# Shaping a minibinder against a zinc-ribbon protein

Our target was a zinc-ribbon domain-containing protein from Bacillota: ELAKEWSANNVRKADEVLPTSSSRVKWVCPTCRGEYYAAIRDRKVGDDACPYCKNDKVLPGFNSLKVRQPELVEREWCYPENILIGVYPDQILESYPGQAWWKCPTCKRKYLMSVKDRLMKQKRGHVACPQCRGRRRVRSFWV

We began with this helical minibinder of 89 residues: SEELKEAVKELAKEQVEIMIEIVREQEDKESLRKSAIHMAKAIIKFIRRVDGKLGKELEKYSKEVEKGGLKSLKAIEEFLKQMLKILSQ

Structure prediction before any mutation:
Amino acid sequence: ELAKEWSANNVRKADEVLPTSSSRVKWVCPTCRGEYYAAIRDRKVGDDACPYCKNDKVLPGFNSLKVRQPELVEREWCYPENILIGVYPDQILESYPGQAWWKCPTCKRKYLMSVKDRLMKQKRGHVACPQCRGRRRVRSFWV
Amino acid sequence: SEELKEAVKELAKEQVEIMIEIVREQEDKESLRKSAIHMAKAIIKFIRRVDGKLGKELEKYSKEVEKGGLKSLKAIEEFLKQMLKILSQ
Repeated sequence: ELAKEWSANNVRKADEVLPTSSSRVKWVCPTCRGEYYAAIRDRKVGDDACPYCKNDKVLPGFNSLKVRQPELVEREWCYPENILIGVYPDQILESYPGQAWWKCPTCKRKYLMSVKDRLMKQKRGHVACPQCRGRRRVRSFWV
Repeated sequence: SEELKEAVKELAKEQVEIMIEIVREQEDKESLRKSAIHMAKAIIKFIRRVDGKLGKELEKYSKEVEKGGLKSLKAIEEFLKQMLKILSQ
């Protein structure tokens, strides 16, 4: 019963459209309650259409880095630095390939690493901080 | 506020200095070049919202350099060094 997933915010009601319509309308995911657009004709009962549940798109408060990795973000996320480059932990997925600034909880130094790579280090139990790994020190930035 | 403008400028200088070191010491890869350009543009965009005069100056320079191509880490290093000069005024 796809009508149950029809957003009340659509101009038209679900019974006012043909199921073969190519119109993109707003749906509400029954699991995460997130709203998304999809063409009527592309929806089928029981389909896996929600982009947030599939982790194809971020839904703040549901599948974001902040929600899925709250301790990592609390301890290591460099807010001013990441705001400057437009990276927000509730606006990106754990798989985000872009760079972000992190603060090492041990040596307190700041370093760049993609979010995806930082999560891989955690998954594998590897030390992420370049300084603590014995890698070449980032020159001139430790003050 | 002037306090915010100065704080943003100092933070941008710090980040650009670190970016220069990374670019200088890494192997030339397309992914690193793209990442450095993306971060530099994001910084300029943010400054544009806080300090319109400084942001316009940085944006104008960035566009001129992009026309000539940022095809090597050496070219990106020079771009970042000039960006740092503008930020240090």

Let's look at the site. The target offered a largely nonpolar helical patch, made of P80, E81, I83, L84 and I85, along with strand residues Q99, W101 and L112. The binder's first two helices lay against them.

Structures and binding effects alike were computed, and none of these binders was ever made or assayed. A script chose the changes, building each candidate on the best design so far, which I'll call the template.

## 1. R24→Y

R24→Y greatly reduced predicted binding. This helix 1 arginine had no lasting contact with the target, yet with tyrosine the binder could not be placed reliably. The contacts didn't explain why.

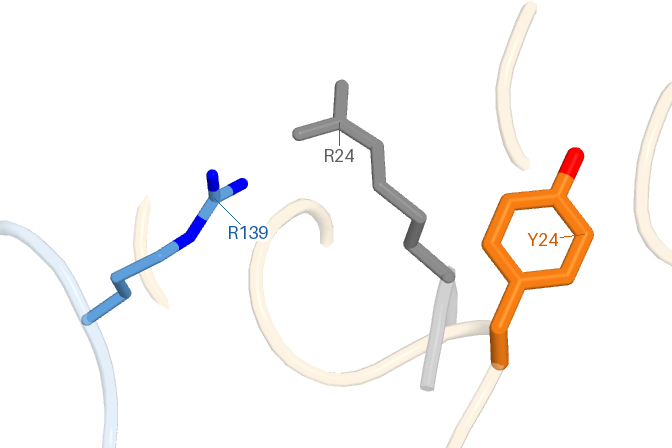
R24→Y overlaid on the template's pose near target R139, with the old side chain gray, the new one orange and target residues blue. The close-ups each come from a single predicted structure, whose polar contacts are dashed; some don't hold up in repeat predictions, and the text doesn't count them.

## 2. Q15→Y and A42→M

Together, Q15→Y and A42→M brought a large predicted loss. On binder helix 1, Q15 had touched target E81, L84 and W101, hydrogen-bonding to W101 and the E81 backbone. On helix 2, A42 had rested against target I85. No dependable pose remained, perhaps because one or both larger side chains crowded the interface.

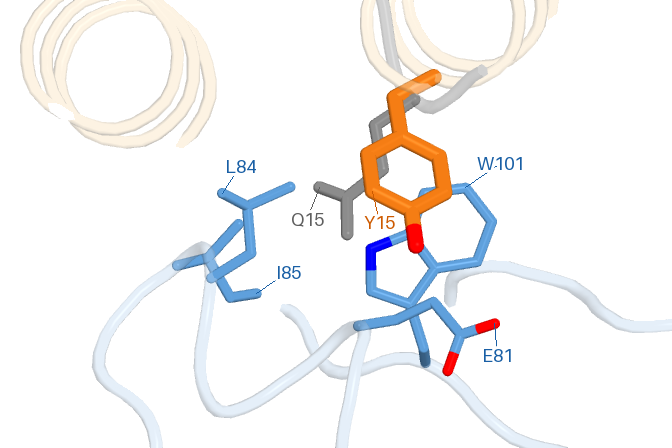
Q15→Y with target E81, L84, I85 and W101.

## 3. E21→M and I43→T

With E21→M and I43→T, the candidate was far less likely to bind, by the model. E21, on binder helix 1, had only grazed target R137 and R139, while I43, on helix 2, had met target L84 and I85. The pose became uncertain; losing either the negative charge or the nonpolar packing could have mattered.

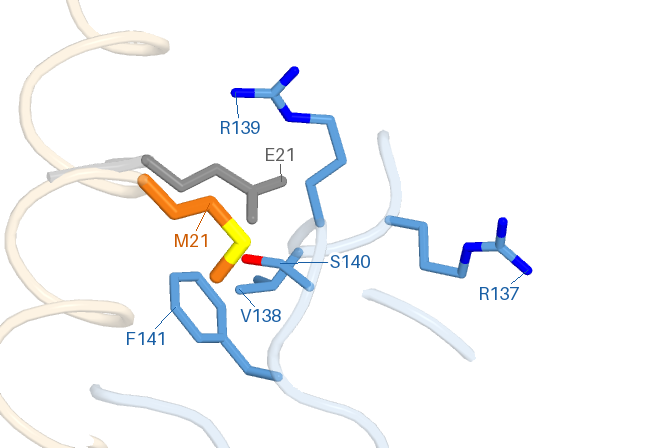
E21→M overlaid on the template's pose, with target R137 through F141.

## 4. Q15→N and S35→R

Next came Q15→N with S35→R, and predicted binding fell sharply. Asparagine kept the binder's amide on a shorter stem, possibly out of reach of target E81 and W101. Arginine added bulk and charge where S35, on helix 2, had just brushed target Q99. Without a trustworthy pose, both explanations stayed tentative.

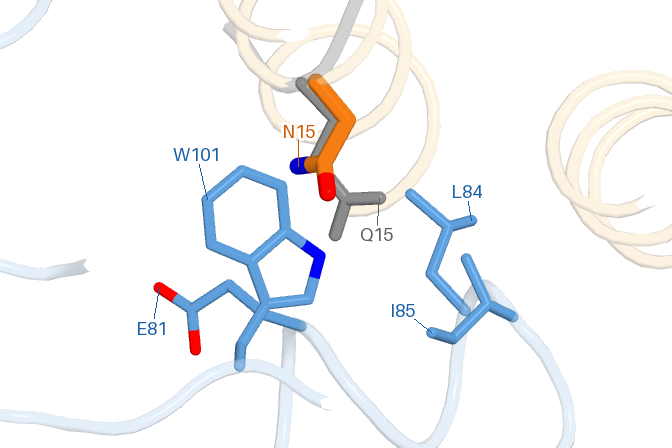
Q15→N overlaid on the template's pose, with target E81, L84, I85 and W101.

## 5. Q15→V and E21→W

Pairing Q15→V with E21→W gave a large predicted loss. Valine could not supply glutamine's hydrogen bonds, and tryptophan removed a negative charge near target R137 and R139. The binder found no convincing placement, and either change might have been responsible.

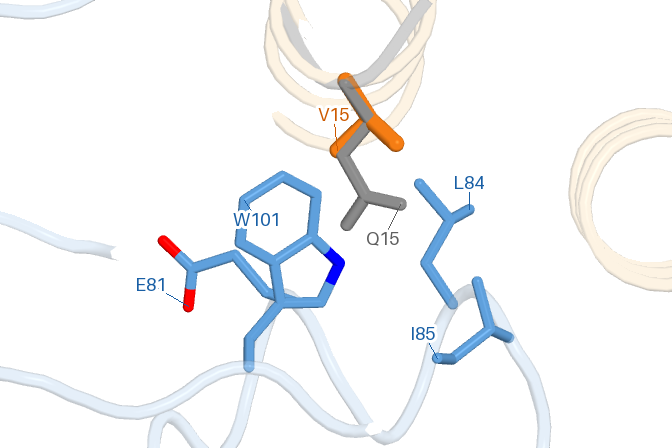
Q15→V overlaid on the template's pose, with target E81, L84, I85 and W101.

## 6. L11→I and I86→V

L11→I with I86→V improved predicted binding, and this candidate became the template. On binder helix 1, I11 kept leucine's partners, target P80, E81 and L84. Position 86, on helix 4, had no steady contact before or after.

The pose shifted, though. Binder E14 gained packing and a salt bridge with target K110, and binder M19 reached target W101. Meanwhile, binder Q15 and I43 let go of target L84, and Q15 lost its hydrogen bond to W101. The new contacts may have outweighed those losses, but neither change could take the credit alone.

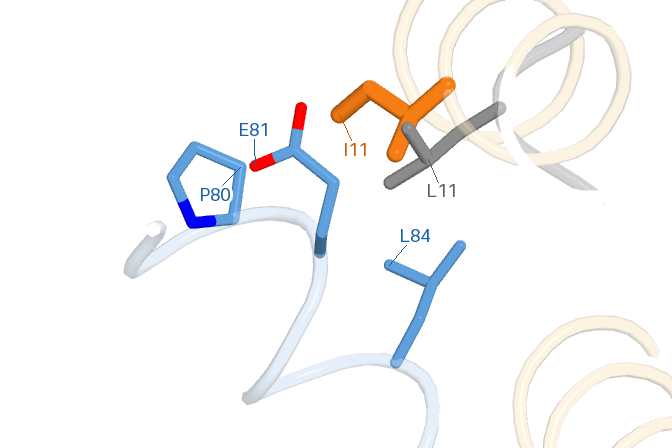
L11→I with target P80, E81 and L84.

## 7. M39→S

M39→S made binding far less likely, by the model. From helix 2, methionine had stretched across target I85, Q99 and L112. Small, polar serine presumably left that space unfilled, and no reliable pose emerged.

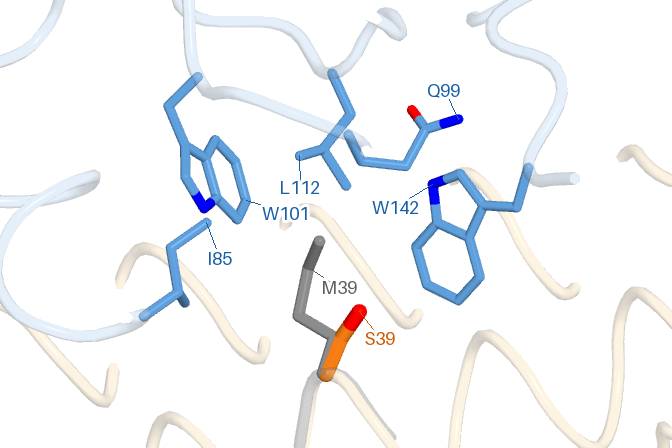
M39→S overlaid on the template's pose, with target I85, Q99, W101, L112 and W142.

## 8. Q26→N and L32→I

Q26→N and L32→I reduced predicted binding. Q26, in a binder loop, had skimmed target R139, S140 and F141, while L32, on helix 2, had leaned on target W142. Neither replacement held a contact. Binder Q15 regained target L84, apparently too little to compensate.

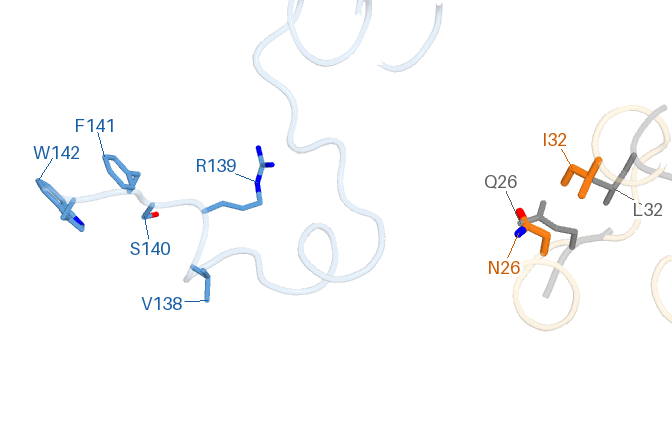
Q26→N and L32→I with target V138 through W142.

## 9. I18→W and A36→I

For I18→W with A36→I, the result was a predicted loss. On binder helix 1, tryptophan kept I18's contact with target W101 but lost target K110, as did binder E14, salt bridge included. On helix 2, I36 lacked alanine's faint touch on target W142. The large ring may have disturbed the lysine's contacts, though it wasn't tried alone.

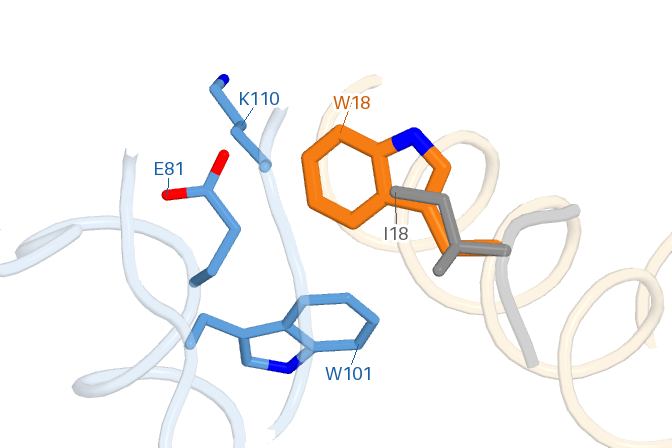
I18→W with target E81, W101 and K110.

## 10. K29→A

After K29→A, predicted binding was greatly reduced. Neither side chain at this binder loop position engaged the target steadily. Binder E14 lost its packing against target K110, while binder Q15 recovered target L84 and its hydrogen bond to target W101. Those small shifts didn't account for so large a loss.

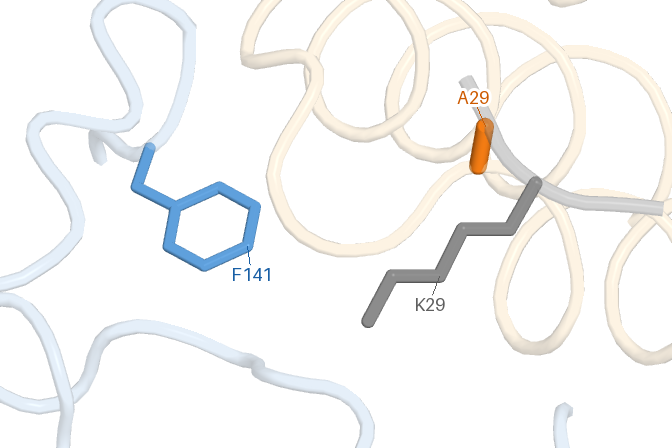
K29→A with target F141.

## 11. I18→Y and M39→L

The candidate carrying I18→Y and M39→L was much less likely to bind, by the model. Tyrosine brought a ring where I18 had met target W101 and K110, and leucine put a shorter, branched chain where M39 had met target I85, Q99 and L112. The pose became doubtful, perhaps through poor shape fit at either position.

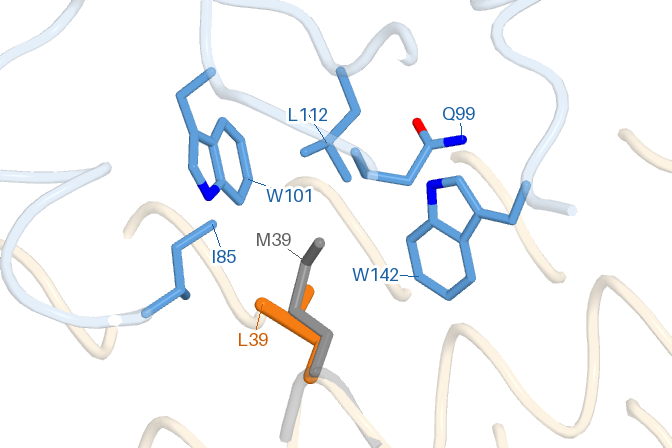
M39→L overlaid on the template's pose, with target I85, Q99, W101, L112 and W142.

## 12. E14→T and Q15→I

E14→T plus Q15→I produced a large predicted loss. Threonine removed a like charge near target E81, but also the charge that paired with target K110. Isoleucine could not replace glutamine's hydrogen bond to the E81 backbone. No credible pose remained to show new contacts.

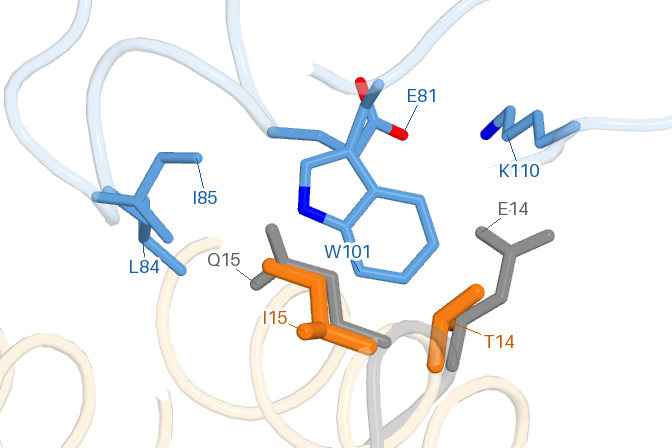
Q15→I and E14→T overlaid on the template's pose, with target E81, L84, I85, W101 and K110.

## 13. A42→N

With A42→N, predicted binding was reduced. Notice that asparagine kept alanine's packing against target I85 and even added a hydrogen bond to its backbone. But binder M19 lost target W101, and the new bond may not have repaid the cost of pulling an amide out of water.

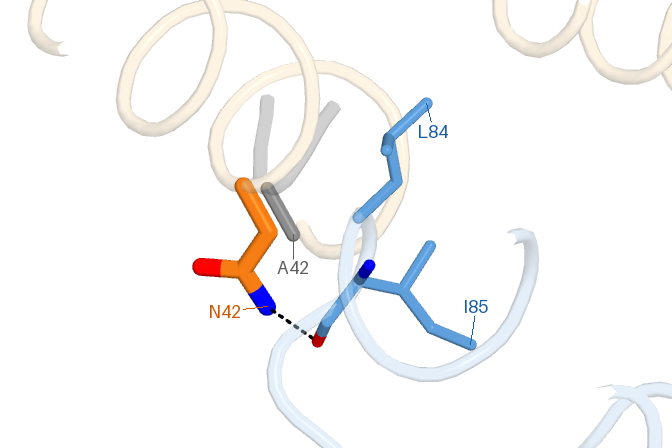
A42→N with target L84 and I85.

## 14. V8→I and E25→R

V8→I and E25→R lowered predicted binding steeply. Both sat on binder helix 1, where V8 had lightly touched target L84 and E25 had grazed target V138. The candidate's placement was uncertain. Repulsion between the new arginine and target R136 and R137 was one possible cause, though the changes were never separated.

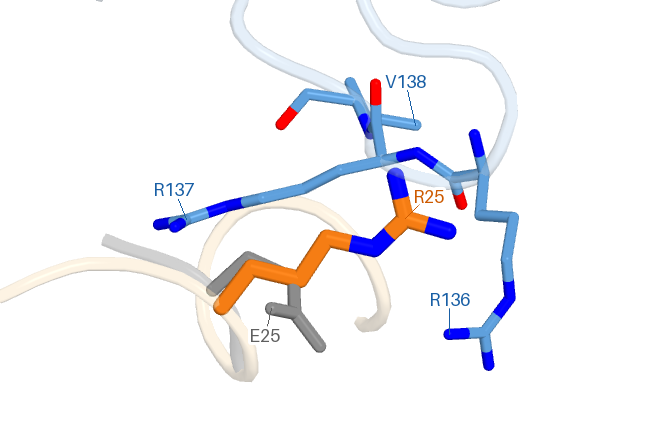
E25→R overlaid on the template's pose, with target R136, R137 and V138.

## 15. Q15→Y

On its own, Q15→Y caused a large predicted loss. Glutamine had fitted against target E81 and W101, hydrogen-bonding to the E81 backbone; tyrosine left no dependable pose. Its rigid ring was plausibly too bulky for that space.

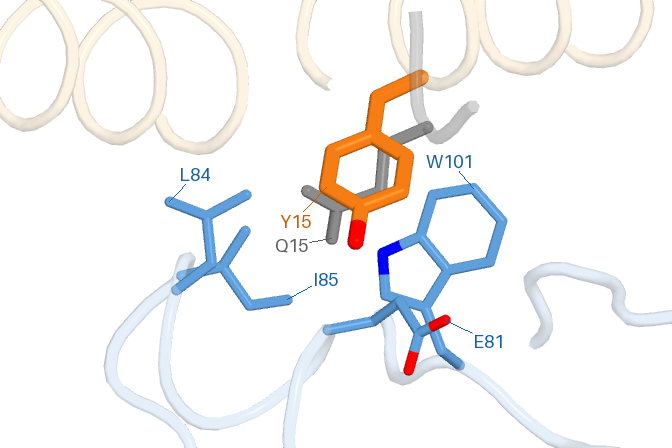
Q15→Y with target E81, L84, I85 and W101.

## 16. Q15→I

Q15→I alone left the candidate far less likely to bind, by the model. Isoleucine kept target E81 and W101 and added target L84, which binder I43 also regained. The hydrogen bond to the E81 backbone was gone, but the contacts couldn't tell us whether that loss or the branched shape mattered.

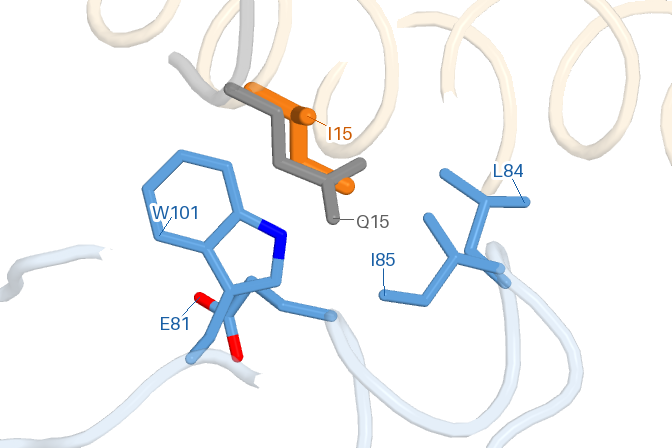
Q15→I with target E81, L84, I85 and W101.

## 17. Q15→M

Q15→M delivered a predicted gain and was carried into the template. Methionine lay against target E81, L84 and W101 without glutamine's hydrogen bond, while binder M39 lost target Q99. So that bond was dispensable. Since isoleucine had touched the very same residues, the difference was probably shape: a long, flexible chain could settle where a branched chain or a ring fitted poorly.

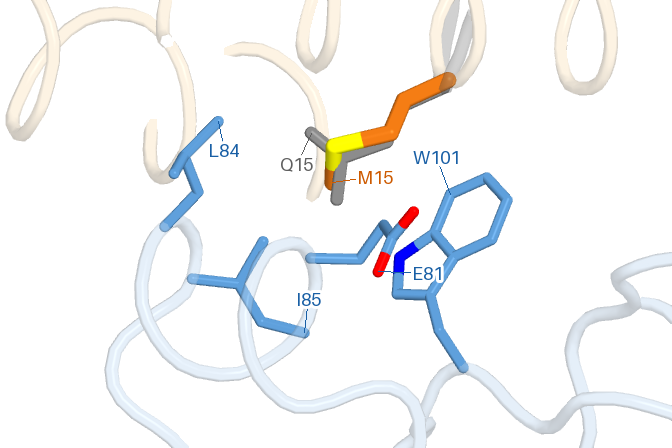
Q15→M with target E81, L84, I85 and W101.

## 18. M39→S

Repeated on the new template, M39→S reduced predicted binding. Methionine had covered target I85, L112 and W142, whereas serine scarcely reached I85. Binder I11, E14 and L32 also lost their packing against target P80, K110 and W142, respectively, suggesting that M39 helped seat both helices.

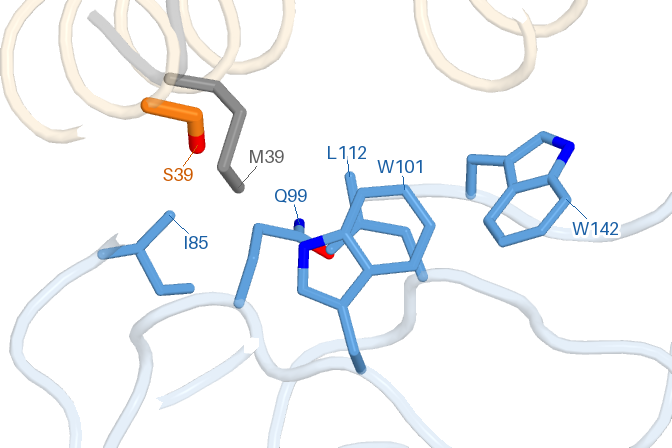
M39→S with target I85, Q99, W101, L112 and W142.

## 19. E3→A

E3→A left predicted binding essentially unchanged, so the template stayed. Near the start of binder helix 1, neither residue held on to the target. Binder I18 picked up target K110 and binder E21 formed a salt bridge with target R109, without evident benefit.

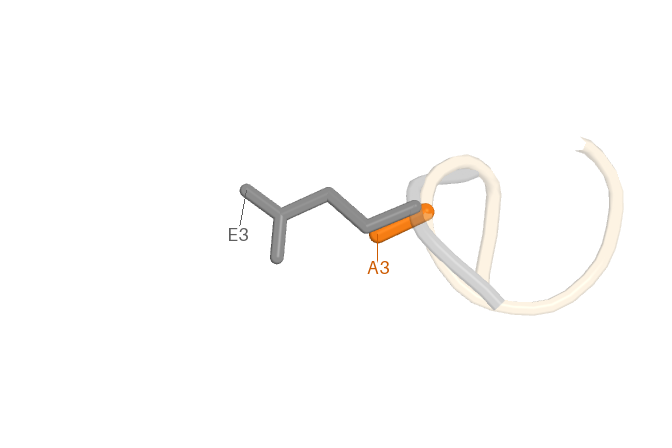
E3→A, with no target residue close enough to draw.

## The resulting design and what the target wanted

The best design overall was candidate 17, carrying L11→I, Q15→M and I86→V: SEELKEAVKEIAKEMVEIMIEIVREQEDKESLRKSAIHMAKAIIKFIRRVDGKLGKELEKYSKEVEKGGLKSLKAIEEFLKQMLKVLSQ

By the model, it was far more likely to bind than the starting design, and its interface was predicted with confidence.

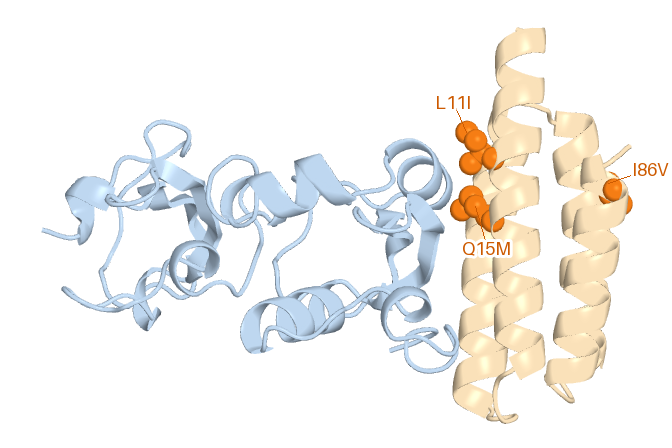
The final complex, with the target pale blue, the binder pale orange and side chains that differ from the start as orange spheres.

So what should you take away? The predictions favored a mostly nonpolar face across two binder helices. On helix 1, I11 and M15 covered the patch around target L84, while M15, I18 and M19 gathered on target W101. Binder E14 paired its charge with target K110, and binder I22 and E25 met target F141 and V138. On helix 2, L32, S35 and A36 lay against target W142, M39 spanned target I85, L112 and W142, and binder A42 and F46 covered target I83 through I85.

The clearest predicted preferences in the binder were for long, flexible methionines at 15 and 39 and a small alanine at 42. Paired changes suggested, less firmly, keeping isoleucine at 11 and 18, a negative charge at 14 and leucine at 32. The predictions argued against tyrosine or isoleucine at 15, serine at 39 and asparagine at 42, even where a change added contacts. They also favored leaving binder R24 and K29 alone: lacking a steady target contact did not make a residue safe to replace.